Q: An arginine on one of the target's loops meets a glutamate, a tyrosine and a leucine of a 94-residue minibinder. The target is a MerR family transcriptional regulator from Brevibacterium.

Target sequence: MGHGETATSESGGRLFSISRVAELTGVGVQSLRQYEARGLVTPMRSEGGTRRFSREDIARLRRVRELVDVGANLASIGIILDLQDENTSLRYELRRMQ

Starting binder: MELEEVKNIANEVAKMISKKLGKDYEVRKFVDKDDDGNFVIEIFIFKGFDVPYYVGIKIKDGKFILSILPGKLTLKFTLDSLEKVKKYVDKYVN

Modelled complex:
């Protein structure tokens, strides 16, 4: 369990199991699979095919859960998330220009 | 080291983080075992929907293996006391 120092050159960072993600997001494992199938989250796969989730995936799933809780359907959620991401990017670009 | 002691360590570190970062952050903690049977503490730190920090503490062979993720990068330390774990957490979770 070689836990040698992970230096600044590594990408991807720490990844988490589907069961931990379900606990953190309140989204059931079956729903997580459904969301993946719909493209709402795209977890990495280990060599054995096991889903691995990043902190960014967890954040995105928490946004999905919030929207489901207020009654949005999954198709609308995908659009909302994409628009939110674009808004964030554009706001960053505007601040950088000032 | 027994489960109850590990839970106390998790509570102590999570409380330290929560106090330092304040009410805009939510701190969630978990105690598990890895594939080799070592206790692992996992602390997830939320700000709104985001997870700006993760702190992992593995307890193995009388030492603490601390992993801190303040971004996409993982900082990893092998430490011989809880006091040092808290010092490094305080330094890198800000």
């Amino acid at each position: 369990m070689g836990h040698g120092e992970t230096a600044t050159s590594e990408s991807g960072g720490r990844l988490f199991s589907i069961s931990r993600v379900a606990e953190l997001t309140g989204v059931g494992v079956q729903s997580l699979r459904q969301y993946e199938a719909r493209g709402l989250v795209t977890p990495m796969r280990s060599e054995g095919g096991t889903r691995r989730f990043s902190r960014e995936d967890i954040a995105r799933l928490r946004r999905v859960r919030e929207l489901v809780d207020v009654g949005a359907n999954l198709a609308s959620i995908g659009i909302i998330l994409d628009l939110q991401d674009e808004n964030t990017s554009l706001r960053y670009e505007l601040r950088r220009m000032q | 080291m027994e489960l109850e002691e590990v839970k106390n360590i998790a509570n102590e570190v999570a409380k330290m983080i929560s106090k330092k970062l304040g009410k805009d952050y939510e701190v969630r903690k978990f105690v598990d075992k890895d594939d080799d049977g070592n206790f692992v503490i996992e602390i997830f730190i939320f700000k709104g929907f985001d997870v700006p920090y993760y702190v992992g503490i593995k307890i193995k062979d009388g030492k603490f293996i601390l992993s801190i993720l303040p971004g996409k990068l993982t900082l990893k330390f092998t430490l011989d006391s809880l006091e040092k774990v808290k010092k490094y957490v305080d330094k890198y979770v800000n």

What can we know about edits to this binder?

A: Every structure and outcome here is predicted, and none is measured. Each candidate is compared with the parent sequence, the best design up to that point.

Q: On binder strand 2, Glu42 forms salt bridges with target Arg14 and Arg20, while binder loop residue Leu73 grazes target Glu10. How does binding shift, if at all, with E42W+L73Y?

A: Predicted binding shifts sharply downward, and no reliable bound arrangement emerges. Putting a bulky, neutral ring where an acid meets arginines is the likelier cause, though the edits aren't separated.

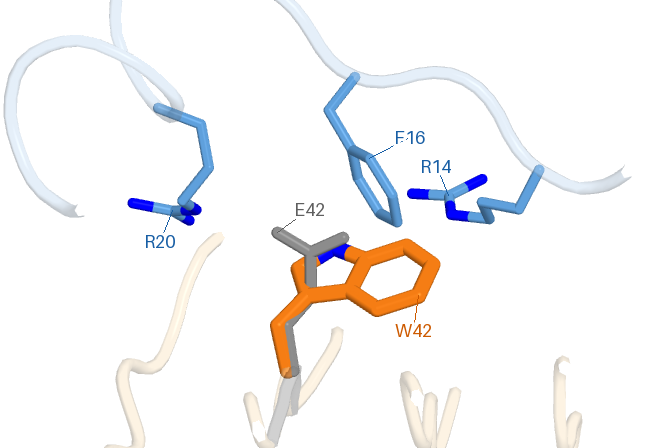
E42W is overlaid on the parent's pose near target Arg14, Phe16 and Arg20, with the old side chain gray, the new one orange and target residues blue. The close-ups each come from a single predicted structure, whose polar contacts are dashed; the text counts only contacts that most of the models share.

Q: Binder Val40, on strand 2, has no lasting target contact. Tyr54, on binder strand 3, hydrogen-bonds to target Arg14 and rests against it and Phe16. Suppose V40T+Y54F were present. Would this be a poorer binder?

A: No, a better one is predicted, and it becomes the parent sequence. Thr40 stays out of contact, while Phe54 still lies against target Arg14 and Phe16. The ring seems to matter more than the hydroxyl, but the contacts don't explain the gain.

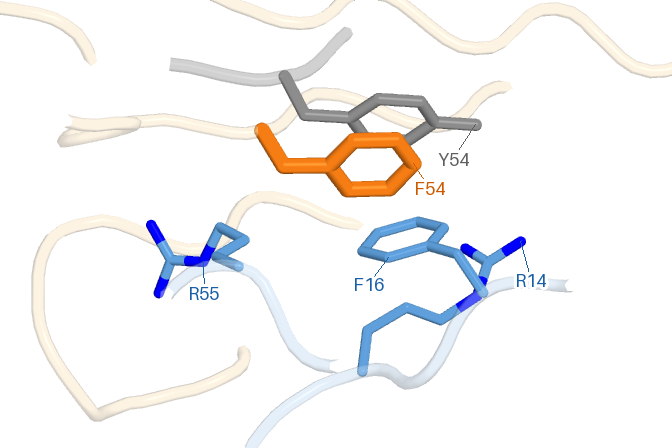
Y54F is shown with target Arg14, Phe16 and Arg55.

Q: Binder loop residue Lys72 brushes target Gly12 and Arg55, and another, Asp80, brushes target His3. Does K72Q+D80E outperform the parent sequence?

A: No, it is predicted to underperform. Gln72 skims target Gly12, Gly13 and Glu56, and Glu80 skims target Gly4. Such faint contacts offer no clear reason.

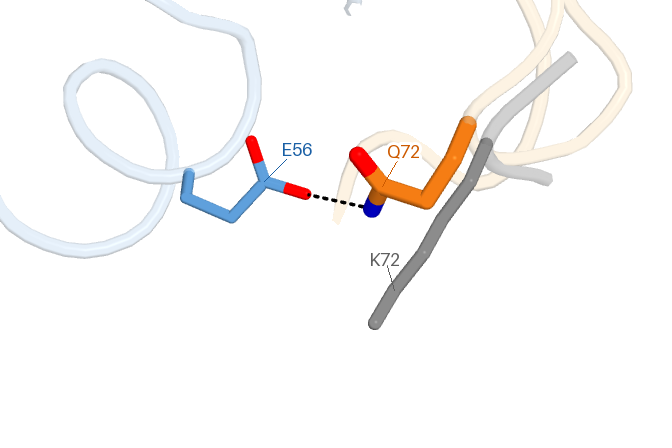
K72Q is shown with target Glu56.

Q: On binder strand 1, Phe30 lies against target Arg20, Glu23 and Leu24, and Asp32 forms a salt bridge with that Arg20. Which way, if any, does F30H+D32N move binding?

A: Far downward in the prediction, with no dependable placement on the target. Histidine is more polar than phenylalanine and asparagine lacks aspartate's charge, so either could loosen the hold on this target helix.

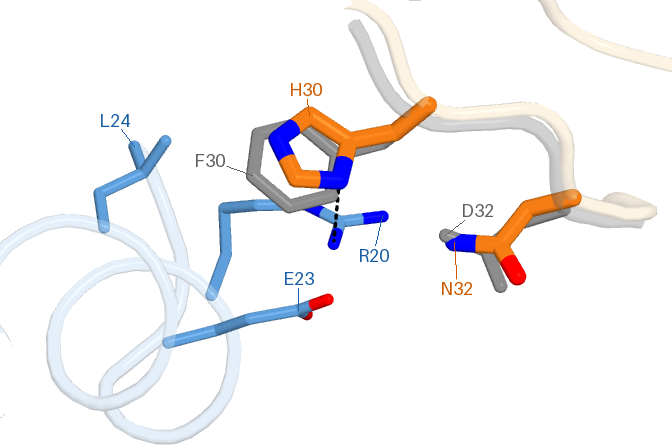
F30H+D32N is shown with target Arg20, Glu23 and Leu24.

Q: Binder loop residue Asp50 just reaches target Ala59, and Asp90, on binder helix 2, has no steady partner. Would D50Q+D90N make a poorer binder?

A: Yes, a poorer one is expected. Gln50 and Asn90 show the same contact pattern, leaving the drop unexplained. Removing negative charge may reduce attraction to this arginine-rich site.

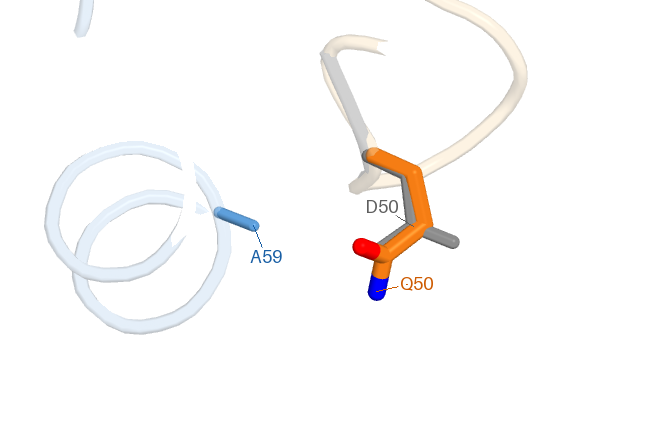
D50Q is shown with target Ala59.

Q: The backbone of binder loop residue Pro52 hydrogen-bonds to target Arg55, and Thr74, on binder strand 5, pairs backbones with target Glu10. Does P52Y+T74H bind better than the parent sequence?

A: No, it underperforms as modelled. Those bonds vanish, with Tyr52 only grazing target Arg55 and His74 target Thr8. Binder Phe46 gains contact with target Ile58, but binder Thr78 and Lys84 lose their bonds to target Thr6 and Glu5, respectively. Losing the rigid proline may reshape the loop, or histidine may disturb the strand pairing.

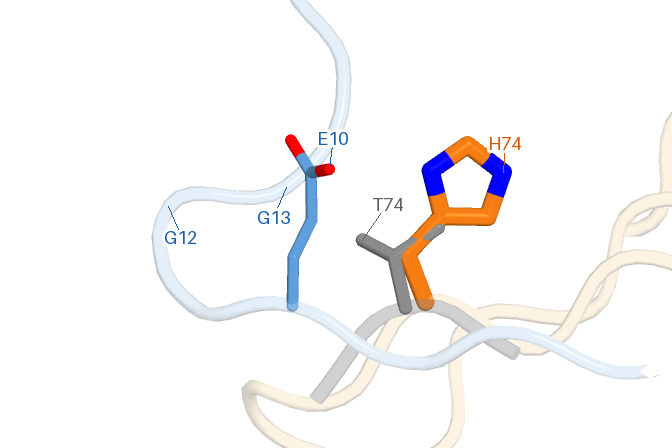
T74H is shown with target Glu10, Gly12 and Gly13.

Q: Binder Phe54 rests on target Arg14 and Phe16. Leu69, on binder strand 4, contacts target Gly13, Arg14 and Arg55, with a backbone hydrogen bond to that Arg55. How does binding respond to F54M+L69M?

A: Computed binding falls steeply. Met54 loses target Arg14, and Met69 keeps only its Arg14 packing and backbone bond. Binder Gly48 loses its hydrogen bond to target Arg62, which now has like-charged binder Arg28 nearby, and binder Val51 leaves target Ile58. Flexible methionines probably support this patch less well than a ring and a branched side chain.

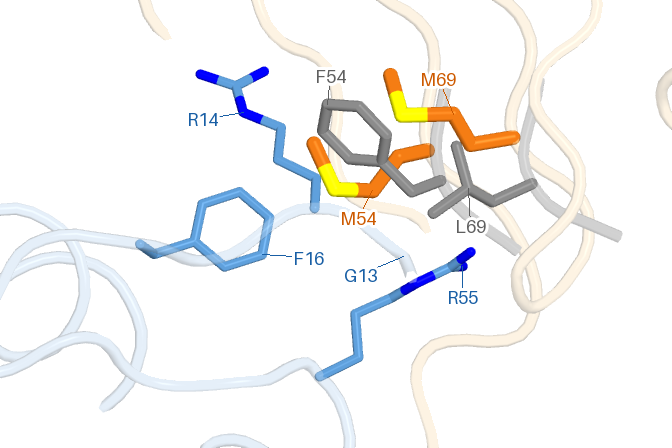
F54M+L69M is shown with target Gly13, Arg14, Phe16 and Arg55.

Q: Lys76, on binder strand 5, pairs backbones with target Thr8. Lys84, on binder helix 2, lies against target Glu5 in a salt bridge. With K76R+K84R present, would binding be poorer?

A: No, it is predicted to be about as good, so the parent sequence stays. Arg76 keeps the pairing and adds a salt bridge to target Glu10, while Arg84 loses contact. These changes may cancel, or both may matter little.

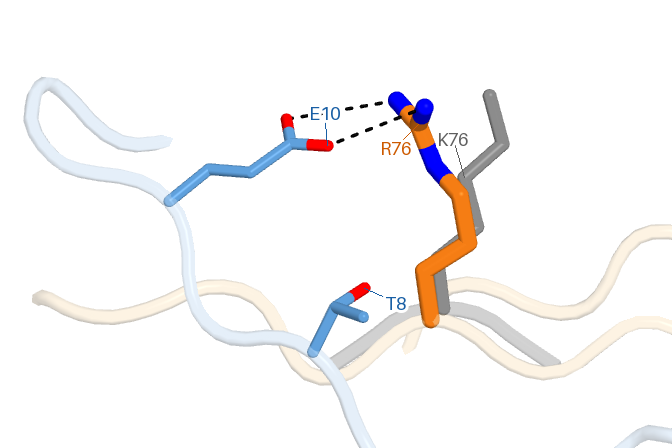
K76R is shown with target Thr8 and Glu10.

Q: Ser67, on binder strand 4, has no stable contact, and binder Lys84 still pairs with target Glu5. Does S67E+K84E outperform the parent sequence?

A: Yes, it is predicted to, and it becomes the new parent sequence. Glu67 forms a salt bridge with target Arg14, and Glu84 has no steady partner. Binder Leu69 leaves target Gly13, and binder Thr78 loses its backbone bond to target Thr6. The new charge pair plausibly outweighs these losses, though a more negative binder overall may also help.

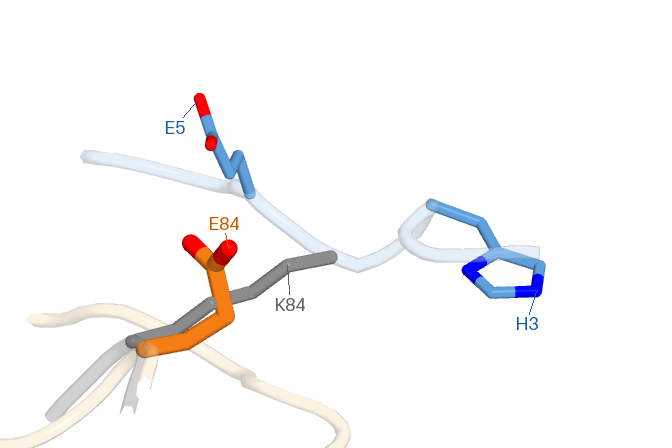
K84E is shown with target His3 and Glu5.

Q: Binder Glu42 bridges target Arg14 and Arg20, and binder Lys72 now brushes target Glu10 and Arg55. Does binding shift with E42W+K72H?

A: It is computed to shift far downward, and no trustworthy complex forms. Tryptophan at 42 has now fared badly alongside different edits, suggesting that its bulk or the missing charge is responsible.

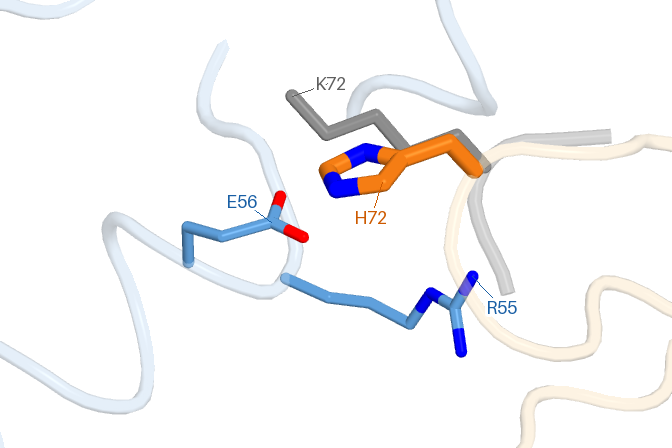
K72H is overlaid on the parent's pose near target Arg55 and Glu56.

Q: In this parent sequence, Leu73 has no lasting contact and Lys76 only grazes target Thr6. Suppose L73M+K76R were present. Would the binder be poorer?

A: No, predicted binding is about the same, and neither edit is kept. Met73 skims target Ser9 and Glu10, while Arg76 pairs backbones with target Thr8 and forms a salt bridge with that Glu10. Bonds to this stretch appear to add little.

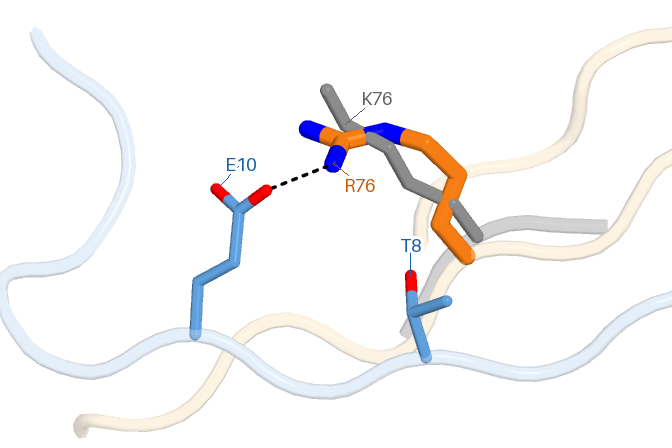
K76R appears beside target Thr8 and Glu10.

Q: Binder Phe30 covers target Arg20, Glu23 and Leu24, and binder Glu42 pairs with target Arg14 and Arg20. Does F30L+E42Q beat the parent sequence?

A: No, it is predicted to underperform badly, with no convincing docked position. Glutamine is close to glutamate in size but neutral, which points to charge, although losing the ring at 30 could also account for it.

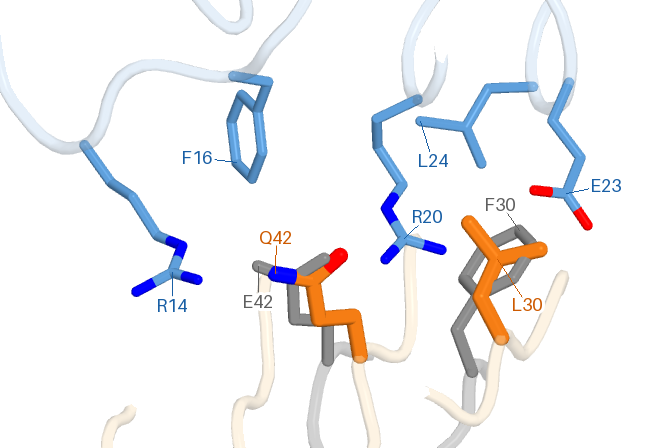
F30L+E42Q is shown with target Arg14, Phe16, Arg20, Glu23 and Leu24.

Q: Binder Lys72 lightly touches target Glu10 and Arg55, as binder Lys76 does target Thr6. What shift, if any, comes with K72N+K76R?

A: Essentially none is predicted, so the parent sequence stands. Asn72 brushes target Ser9, Glu10, Arg55 and Glu56, and Arg76 brushes target Glu5, Thr6 and Ala7. Binder Arg28 also settles against target Leu24. The edits seem to trade one set of marginal contacts for another.

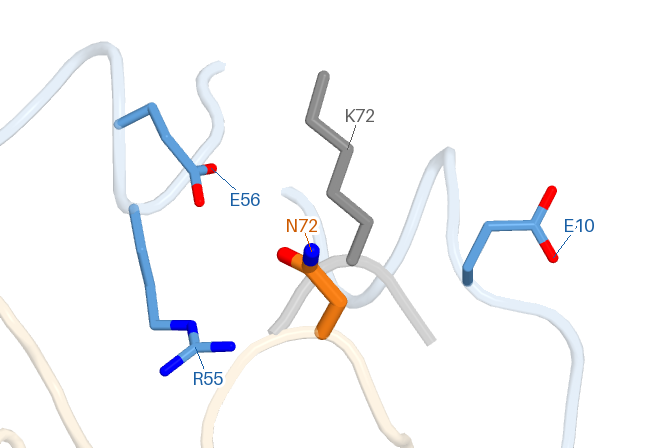
K72N is shown with target Glu10, Arg55 and Glu56.

Q: Binder Lys76 and Asp80 just reach target Thr6 and Met1, respectively. Would K76R+D80S leave a poorer binder?

A: No, one about as good is expected, and it isn't carried forward. Arg76 grazes target Thr6 and Ala7, and Ser80 has no steady contact. Both probably contribute little at this edge of the interface.

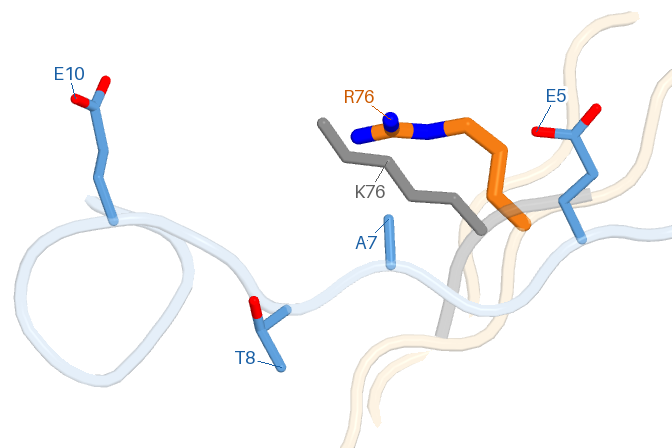
K76R is shown with target Glu5, Ala7, Thr8 and Glu10.

Q: Binder Phe54 sits against target Arg14 and Phe16, and binder Glu67 pairs with that arginine. Does F54A+E67I outperform the parent sequence?

A: No, its modelled binding is far worse. Ala54 only skims target Arg55, and Ile67 only skims target Arg14. Losing both the ring and the charge around Arg14 likely costs much more than a new salt bridge from binder Lys72 to target Glu56 returns.

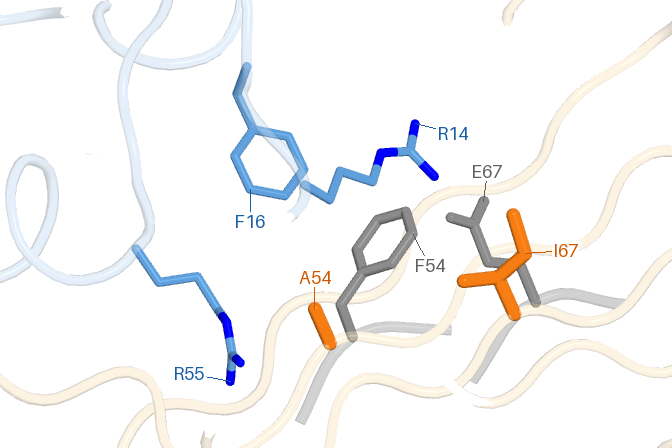
F54A+E67I is shown with target Arg14, Phe16 and Arg55.

Q: Binder Phe30 rests on target Arg20, Glu23 and Leu24, and binder Lys76 grazes target Thr6. How does binding shift with F30L+K76E?

A: Steeply downward, by prediction. Leu30 reaches the same residues, but binder Phe46 loses target Leu24. Glu76 brushes target Thr6, Ala7 and Thr8, and binder Glu84 gains a hydrogen bond to the backbone of target Gly2. Leucine may fill the space against the helix less well, though the charge reversal at 76 can't be excluded.

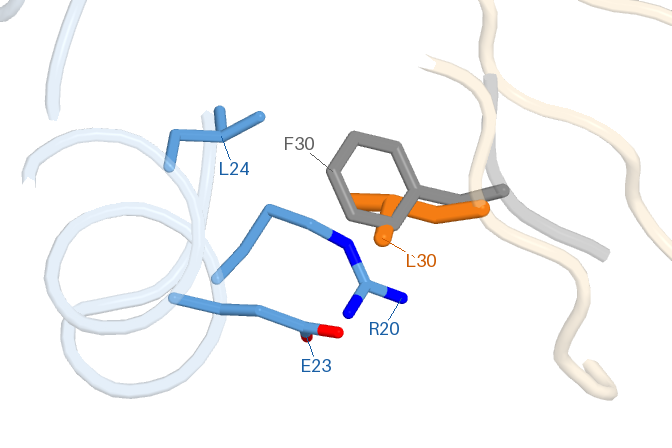
F30L is shown with target Arg20, Glu23 and Leu24.

Q: Which design is best overall?

A: The one carrying V40T+Y54F+S67E+K84E, which has a confidently modelled interface and is predicted to bind better than the start.

Its sequence: MELEEVKNIANEVAKMISKKLGKDYEVRKFVDKDDDGNFTIEIFIFKGFDVPYFVGIKIKDGKFILEILPGKLTLKFTLDSLEEVKKYVDKYVN

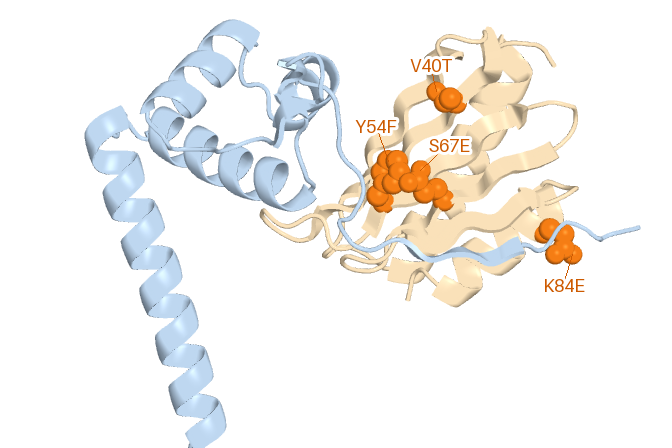
The whole final complex shows the target in pale blue and the binder in pale orange, with side chains that differ from the start as orange spheres.

Q: What does this target want from a binder?

A: The predictions favor acids and aromatic rings around its arginines, whose charged tips pair with carboxylates and whose long stems offer surface for packing. Binder Glu42 and Glu67 meet target Arg14, binder Asp32 and Glu42 meet target Arg20, and binder Glu26 meets target Arg62. Binder Phe30, Phe44, Phe46 and Phe54 cover the patch around target Phe16 and Leu24, while binder Phe49 lies along target Arg62, Arg63 and Glu66. The backbones of binder Val51, Pro52, Leu69 and Gly71 hold target Arg55.

Some of these positions are never edited and the rest change only in pairs, so individual roles are inferred. Still, the predictions favor keeping phenylalanine at binder positions 30 and 54, acids at 32, 42 and 67, proline at 52 and leucine at 69. They show no benefit from arginine at 76, and they argue against neutralizing the central acids or replacing the rings with smaller or more flexible side chains.